# Editing a minibinder against a DUF1850 protein

The target is a DUF1850 domain-containing protein from Alphaproteobacteria, possibly a single domain of it. Its binding site combines strands rich in aromatic and aliphatic side chains with loops carrying polar, acidic and proline residues.

Target sequence: MSLLCVVAGGAVAARLALEAGSFTLSWTHSIEKTAWWERWVVEDAGLRPVEARITGSGPGMDPPEGGRWEGGFWTYRPSVPPQPSVTLANSSNTADYTLCARDGCGPLARVAGGLDRPVTLLPCAPPS

The starting minibinder, 76 residues long: MTKEELLEKFLKKFKELSGEEDPVEALYKYGSLILNDVIKEIKKEENLSEEEVIELYRSIRKYFKKRGINSMLFFK

Predicted starting complex, target first:
């Protein structure tokens, strides 16, 4: 069973159960103001993005290669190597992330226990 | 300041703040945390309009896209 650890304020704020080892993050981009959605998986080597959906590429930008339009989204697979962890700004000055795991979806700030503290996502070590 | 000069200014500040010589590693580790702060600093220093901020942001995305980075999480 894969768990996602959510670290904020120097402590583990949550340990989230995952469906098929994956979680999703969605947000409105702070500069382009368009919807963004990504699915990430927890692997032994870290976190890896496996699917992304965007409502548009923005003026003057080509959409990422290798995708297709599905239901009004450009859907594609990111080609980023596994990351040991990902640290997210959790600022009151930007739109919040929505984090979805096995047991539901909610604002990242609620899982982190507040705004204005960076949130680090990483694999939880299994209990030995 | 030209678009190319603004991009180079961004990369220099981003390297300095992240402590990473490789801008790709800096983006992986710190992008979603500090990238907008660096852009905001340049906006203030160069007195950029909102349109010029959008243009800078897109040049940054293009720079990293050419280097294989197509996850949007790193650019919040």
């Amino acid at each position: 069973m894969s768990l996602l650890c959510v670290v904020a304020g120097g402590a583990v704020a949550a340990r989230l159960a995952l469906e098929a080892g994956s979680f999703t993050l969605s947000w409105t981009h702070s500069i382009e103001k368009t919807a963004w959605w990504e699915r990430w998986v927890v692997e032994d080597a870290g976190l890896r993005p496996v699917e992304a959906r965007i409502t548009g590429s923005g003026p003057g930008m080509d959409p990422p290669e290798g995708g297709r339009w599905e239901g009004g989204f450009w859907t594609y697979r990111p080609s980023v190597p596994p990351q040991p962890s990902v640290t997210l700004a959790n600022s009151s000055n930007t739109a919040d992330y929505t984090l979805c795991a096995r047991d539901g979806c909610g604002p990242l700030a609620r899982v982190a226990g507040g705004l204005d503290r960076p949130v680090t996502l990483l694999p939880c070590a299994p209990p030995s | 300041m030209t678009k190319e000069e603004l991009l180079e200014k961004f990369l220099k500040k981003f390297k300095e703040l992240s402590g990473e010589e490789d801008p790709v590693e800096a983006l992986y580790k710190y992008g979603s945390l500090i990238l907008n702060d660096v852009i905001k600093e340049i906006k203030k220093e160069e007195n950029l309009s909102e349109e010029e901020v959008i243009e800078l942001y897109r040049s940054i995305r293009k720079y990293f896209k050419k280097r294989g980075i197509n996850s949007m999480l790193f650019f919040k």

The binder meets the site with its second and third helices and its C-terminal loop. All structures and outcomes here come from computation, not experiment. Each step edits the best design so far and is compared with it.

## 1. Does S71A+K76Q bind more tightly or more loosely?

More tightly, the prediction says, and both edits are kept. In the binder's terminal loop, S71 hydrogen-bonds to target E38, whereas alanine nestles against target P49, P78 and V80, a nonpolar patch that plausibly suits a methyl group.

At the binder's tip, Q76 gives up the lysine's contacts with target S30, T94, A95 and Y97 and makes a backbone hydrogen bond to target W27. Either edit could be responsible for the gain.

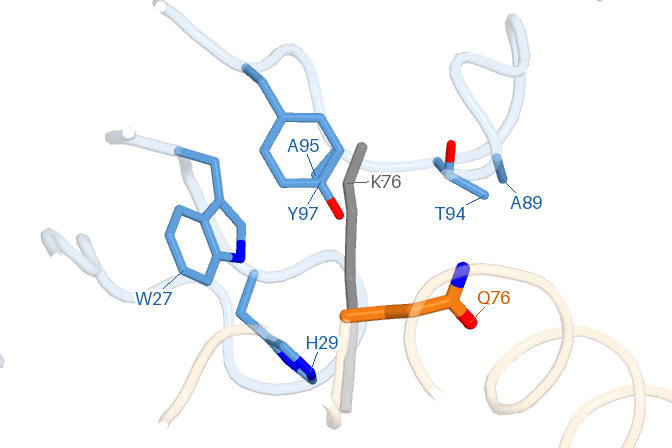
K76Q near target W27, T94, A95 and Y97, with the old side chain gray, the new one orange and target residues blue. In every panel, a dashed line is a polar contact in that particular model; the text counts only contacts that most of the models share.

## 2. What is the binding outcome of K62R+M72I?

A predicted improvement, so both edits carry forward. Binder M72 lies against target W27, W36 and I54. Isoleucine keeps these neighbours and the backbone hydrogen bond to target E38, while adding packing against target E38 and A52. Its branched shape may fill this hollow better.

On helix 3, K62 has no stable partner, and arginine only grazes target G60 and M61. The contacts point toward I72, but the edits are not tested separately.

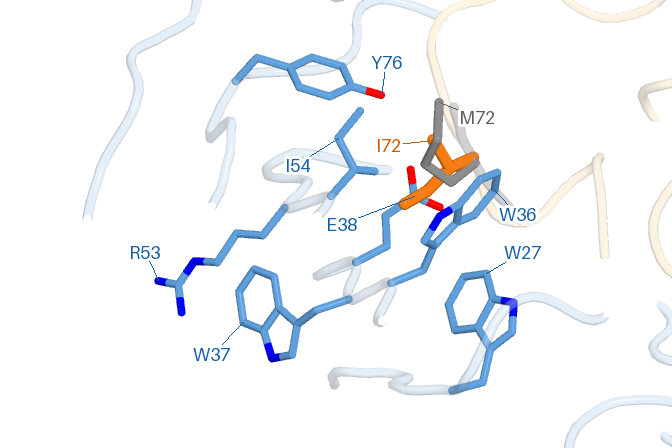
M72I among target W27, W36, E38 and I54.

## 3. Is L33F+Y57H+I69V tighter, looser or the same?

Looser, as modelled. On helix 2, phenylalanine covers target T87, A89 and P118 as leucine does, but binder residues 32 and 33 lose their hydrogen bonds to the backbone of target T87. The larger ring may nudge the helix off that strand.

On helix 3, histidine keeps the tyrosine's hydrogen bond to target H29 and adds one to target E32. Binder position 69 stays at the fringe, near target V80.

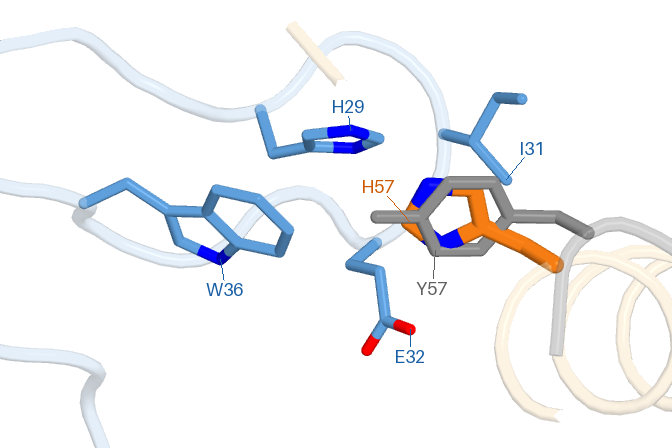
Y57H beside target H29, I31, E32 and W36.

## 4. Does L33F+Y57H favour or disfavour binding?

It disfavours predicted binding, so the previous loss does not require I69V. Binder H57 again bonds to target H29 and E32, and binder S32 and F33 again lack their hydrogen bonds to target T87. The repeated disturbance makes L33F the likelier cause, without isolating it.

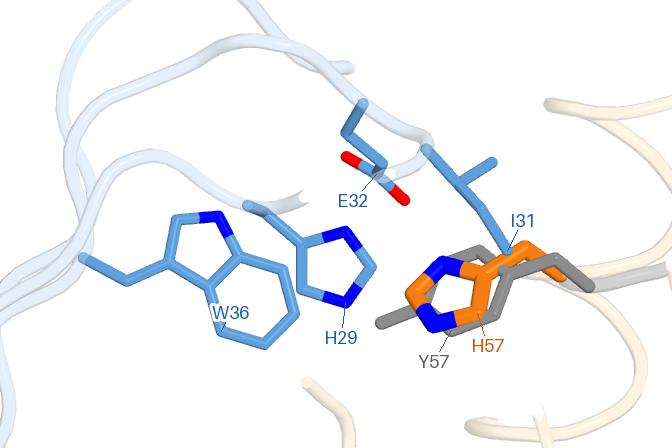
Y57H with target H29, I31, E32 and W36 around it.

## 5. How does K40L+N70F+F74M change affinity?

It is expected to lower it sharply, and the variant has no reliable placement on the target. Beforehand, binder K40 hydrogen-bonds to the backbone of target N93, binder N70 bonds to target Y76 and S79, and binder F74 rests on target W40 and Q83. The edits remove polar side chains at 40 and 70 and a ring at 74, and any of these losses could matter.

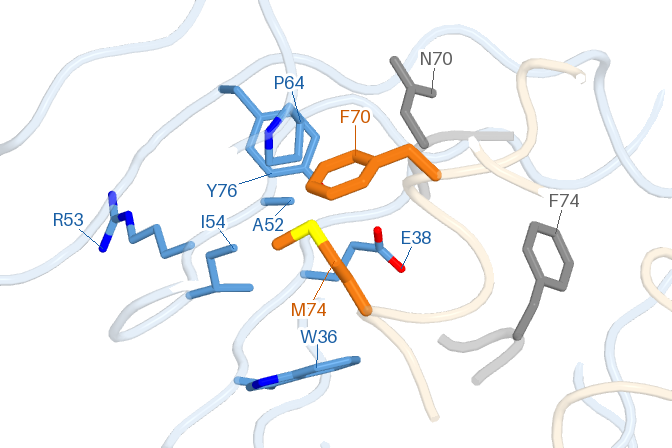
N70F and F74M, laid onto the earlier design's pose, near target W36, E38, I54 and Y76.

## 6. Does L33E+Y57F+L73A hold the target more tightly or more loosely?

Far more loosely, by prediction. Binder L73 fills a hydrophobic pocket lined by target L25, W27, W40, V86, L88 and Y97. Alanine packs against only W40 of that lining, probably leaving a cavity.

Meanwhile, binder E33 brings a charge to a largely nonpolar patch and retains only target A89. Binder F57, lacking a hydroxyl, loses the hydrogen bond to target H29.

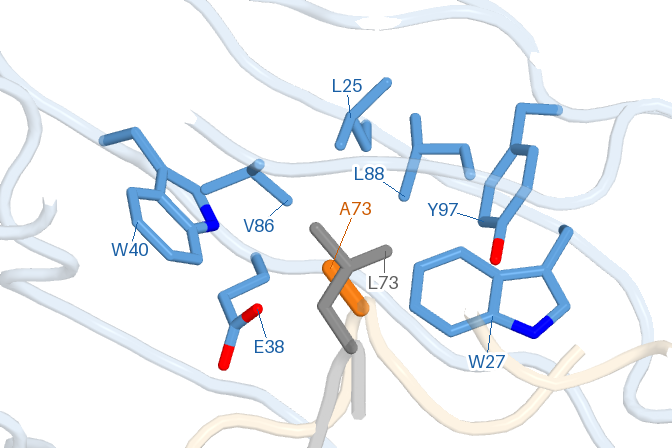
L73A among target L25, W27, W40, V86, L88 and Y97.

## 7. What does Y28L+L33F do to binding?

It reduces computed binding. Binder Y28 spreads its ring over target V80, P81 and Q83, which the smaller leucine merely brushes. Aromatic rings often stack well on proline, so this may be a real cost. Binder F33 adds contact with target L88, but once more loses the backbone hydrogen bond to target T87.

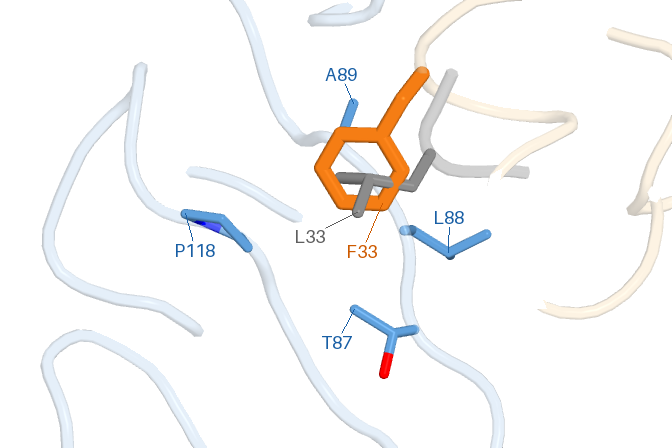
L33F against target T87, L88, A89 and P118.

## 8. What is the verdict on R58E+L73I: tighter, looser or the same?

Much looser in the prediction, with no dependable bound structure. Binder R58 forms a salt bridge with target E32 and lies along target G58, P59 and M61, so glutamate would set like charges together. Isoleucine at binder position 73 stays hydrophobic but branches nearer the backbone, which may fit the leucine's pocket poorly.

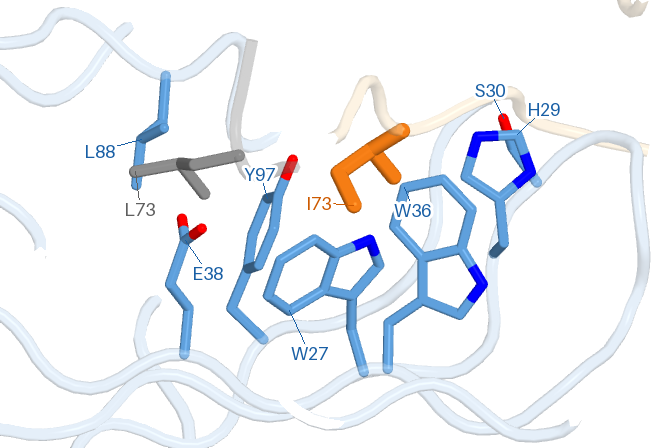
L73I, laid onto the earlier design's pose, near target W27, E38, L88 and Y97.

## 9. Does Y28L+I39V work for or against binding?

Against it, as modelled. Of the tyrosine's partners, binder L28 keeps only target P81. Shortening binder I39 to valine removes its steady contact with target I31, and binder Y57 loses its hydrogen bond to target H29. As in step 7, leucine covers less surface than the ring it replaces.

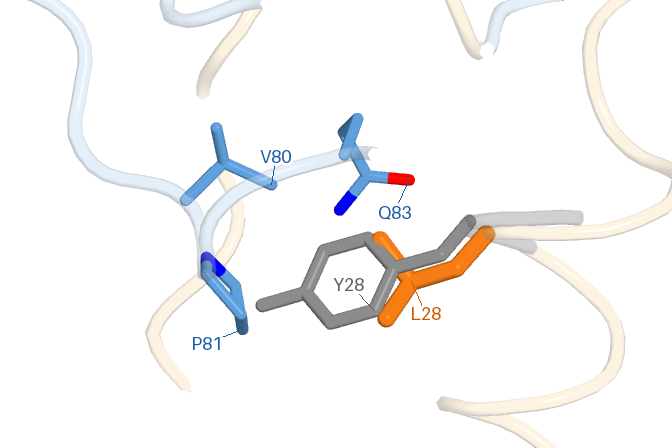
Y28L beside target V80, P81 and Q83.

## 10. How does affinity respond to R58W+R62S+I72F?

Predicted affinity falls steeply, and no trustworthy binding arrangement emerges. Tryptophan cannot replace the salt bridge from binder R58 to target E32. Phenylalanine may be too bulky for the space binder I72 occupies between target W27, W36 and I54. Binder R62 has only glancing contacts to lose, making it a less obvious suspect.

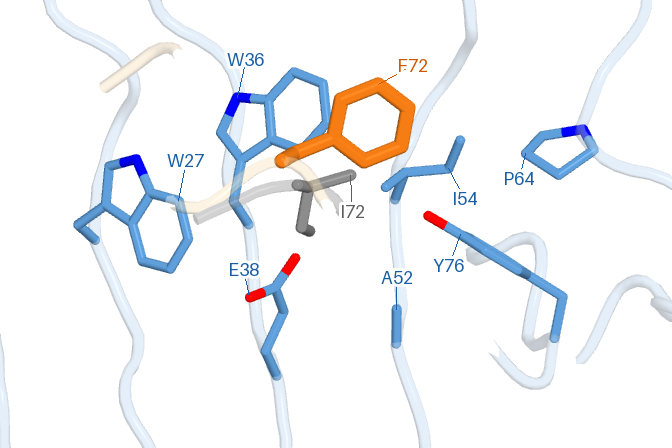
I72F among target W27, W36, E38, A52 and I54.

## 11. Is L33A+K40R+Y57K a tighter or a looser binder?

A far looser one, computationally, with a position too uncertain to read new contacts from. Alanine removes most of the side chain that binder L33 sets against target T87, A89 and P118. Lysine at 57 removes the ring lying on target H29, I31 and E32. K40R preserves charge, though its hydrogen bond to target N93 may not survive.

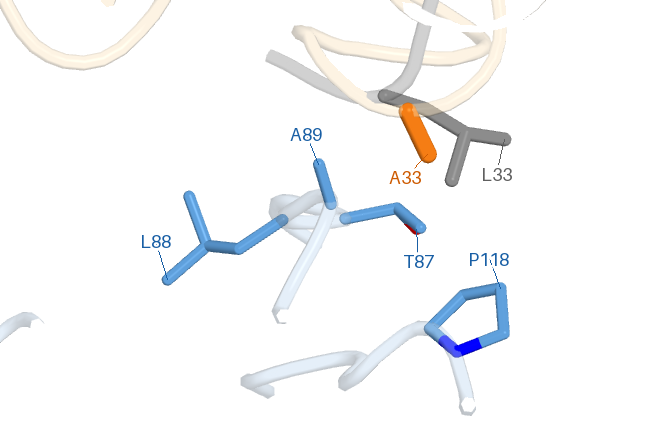
L33A near target T87, L88, A89 and P118.

## 12. What is the outcome of N36I+I54V+F75M?

A large predicted reduction in binding, with no convincing docked structure. Isoleucine lacks the amide with which binder N36 can hydrogen-bond to target S30, and methionine removes the aromatic ring that binder F75 lays against target W36. The binder's I54 only skims target I31 beforehand. How the loss divides among these edits is unknown.

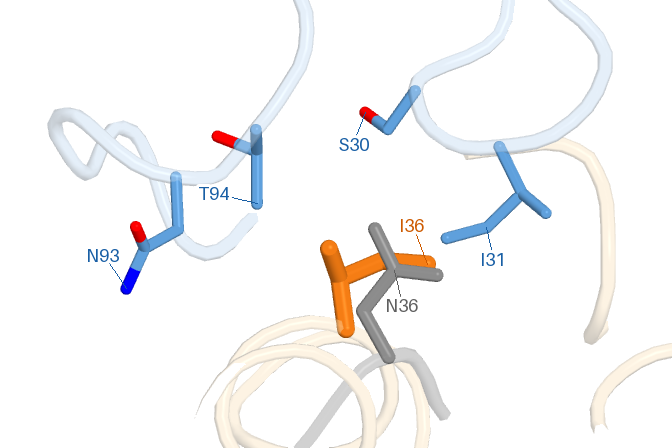
N36I beside target S30, I31, N93 and T94.

## 13. Is binding tighter, looser or unchanged with S32N+R62E?

Looser, according to the calculation. Binder S32 hydrogen-bonds to the target backbone at T87 and A89. Asparagine bonds to target A89 and Y97 instead, while binder L33 loses its backbone link to target T87. A small residue may let the chains approach more closely.

Binder E62 makes little contact, but places a negative charge near target D62, which could be repulsive.

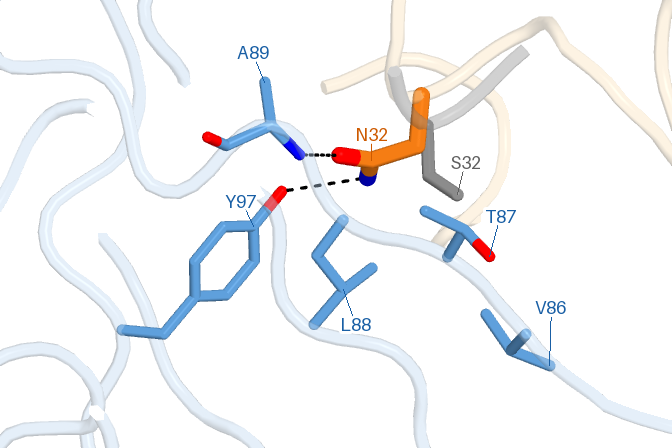
S32N near target T87, L88, A89 and Y97.

## 14. Does Y28K+Y57F+N70E favour or disfavour binding?

It strongly disfavours modelled binding. Binder K28 abandons the tyrosine's packing and just reaches target Q83. Binder F57 keeps a ring in place but cannot hydrogen-bond to target H29. Binder E70 retains the hydrogen bonds to target Y76 and S79 while losing its packing on that tyrosine. These scattered losses may add up.

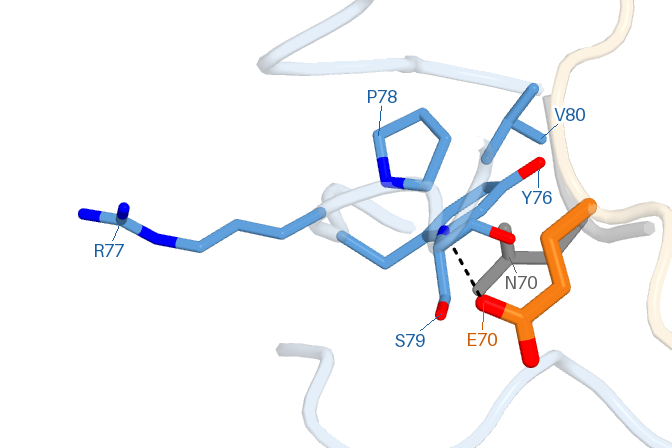
N70E alongside target Y76, P78 and S79.

## 15. How does I39V+Y57H+I69V change affinity?

It is predicted to raise it, and this becomes the best design so far. Binder H57 hydrogen-bonds to target E32 as well as to the tyrosine's partner, target H29. Binder V39 keeps contact with target I31 this time, and binder V69 remains marginal, near target V80.

The added bond is a plausible source of the gain, though no edit is isolated. Each appears earlier in a losing variant alongside L33F or Y28L, a reminder that a combination's result does not describe every edit in it.

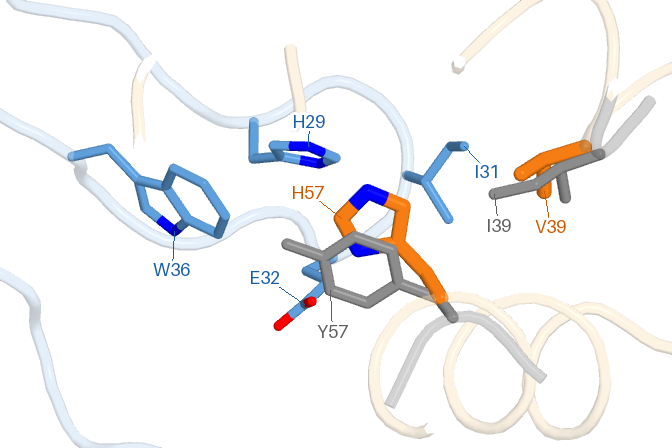
Y57H and I39V near target H29, I31, E32 and W36.

## 16. Does S32D+R61K+F74M bind more tightly or more loosely?

Much more loosely, the prediction says, and the complex cannot be modelled with confidence. Aspartate puts a charge where binder S32 meets the target backbone. Lysine stays positive but may not reproduce binder R61's salt bridge to target E32 or its packing on target W36 and M61. Methionine replaces the ring lying on target W40, V80 and Q83.

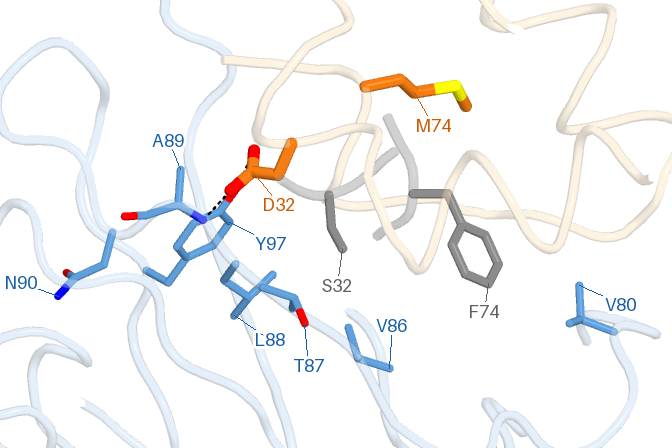
S32D and F74M near target V80, T87, L88 and A89.

## 17. What is the binding outcome of R58K+F74M?

A large computed reduction. Despite keeping its charge, binder K58 loses the salt bridge to target E32 and only grazes that residue and target M61. Binder M74 keeps target Q83 but lets go of target W40 and V80. Both swaps look conservative, yet the contacts suggest that shape matters here as well as charge and hydrophobicity.

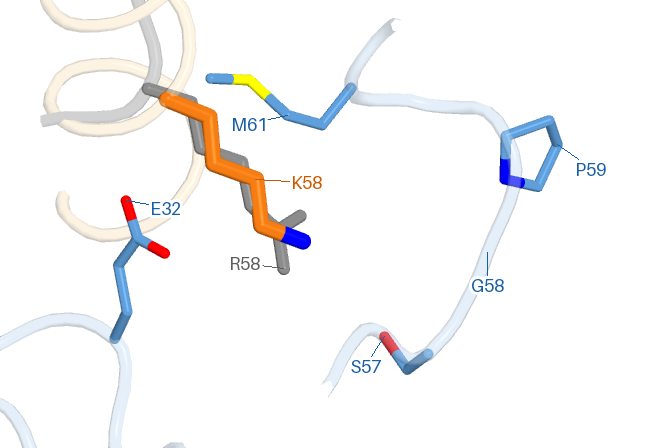
R58K beside target E32, G58, P59 and M61.

## What this target wants from a binder

The best design overall comes from step 15 and carries I39V+Y57H+K62R+I69V+S71A+M72I+K76Q. It is predicted to bind far better than the start, with a confidently modelled interface.

Final sequence: MTKEELLEKFLKKFKELSGEEDPVEALYKYGSLILNDVVKEIKKEENLSEEEVIELHRSIRRYFKKRGVNAILFFQ

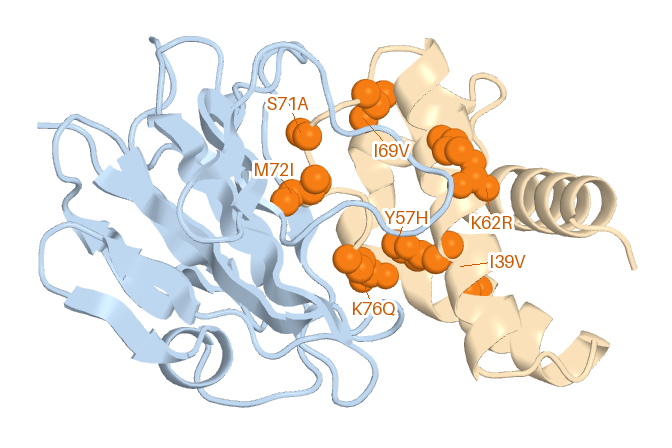
The final complex, with the target pale blue, the binder pale orange and side chains that differ from the start as orange spheres.

Because edits always come in groups, preferences at single positions are inferences. In the binder's terminal loop, the predictions favour closely fitting hydrophobic side chains: small A71, branched I72, pocket-filling L73, and aromatic F74 and F75, preceded by polar N70.

On helix 3, they favour surrounding target E32 with binder R58, R61 and a hydrogen-bonding ring at 57, histidine in the best design. On helix 2, they favour aromatic Y28 over target P81, binder S32 and L33 close against target T87 and A89, and polar binder N36 and K40 facing target S30 and N93.

The predictions argue against added bulk or charge at binder positions 32 and 33, removing the rings at 28, 57, 74 or 75, reshaping L73, and replacing the arginines at 58 or 61, even with lysine.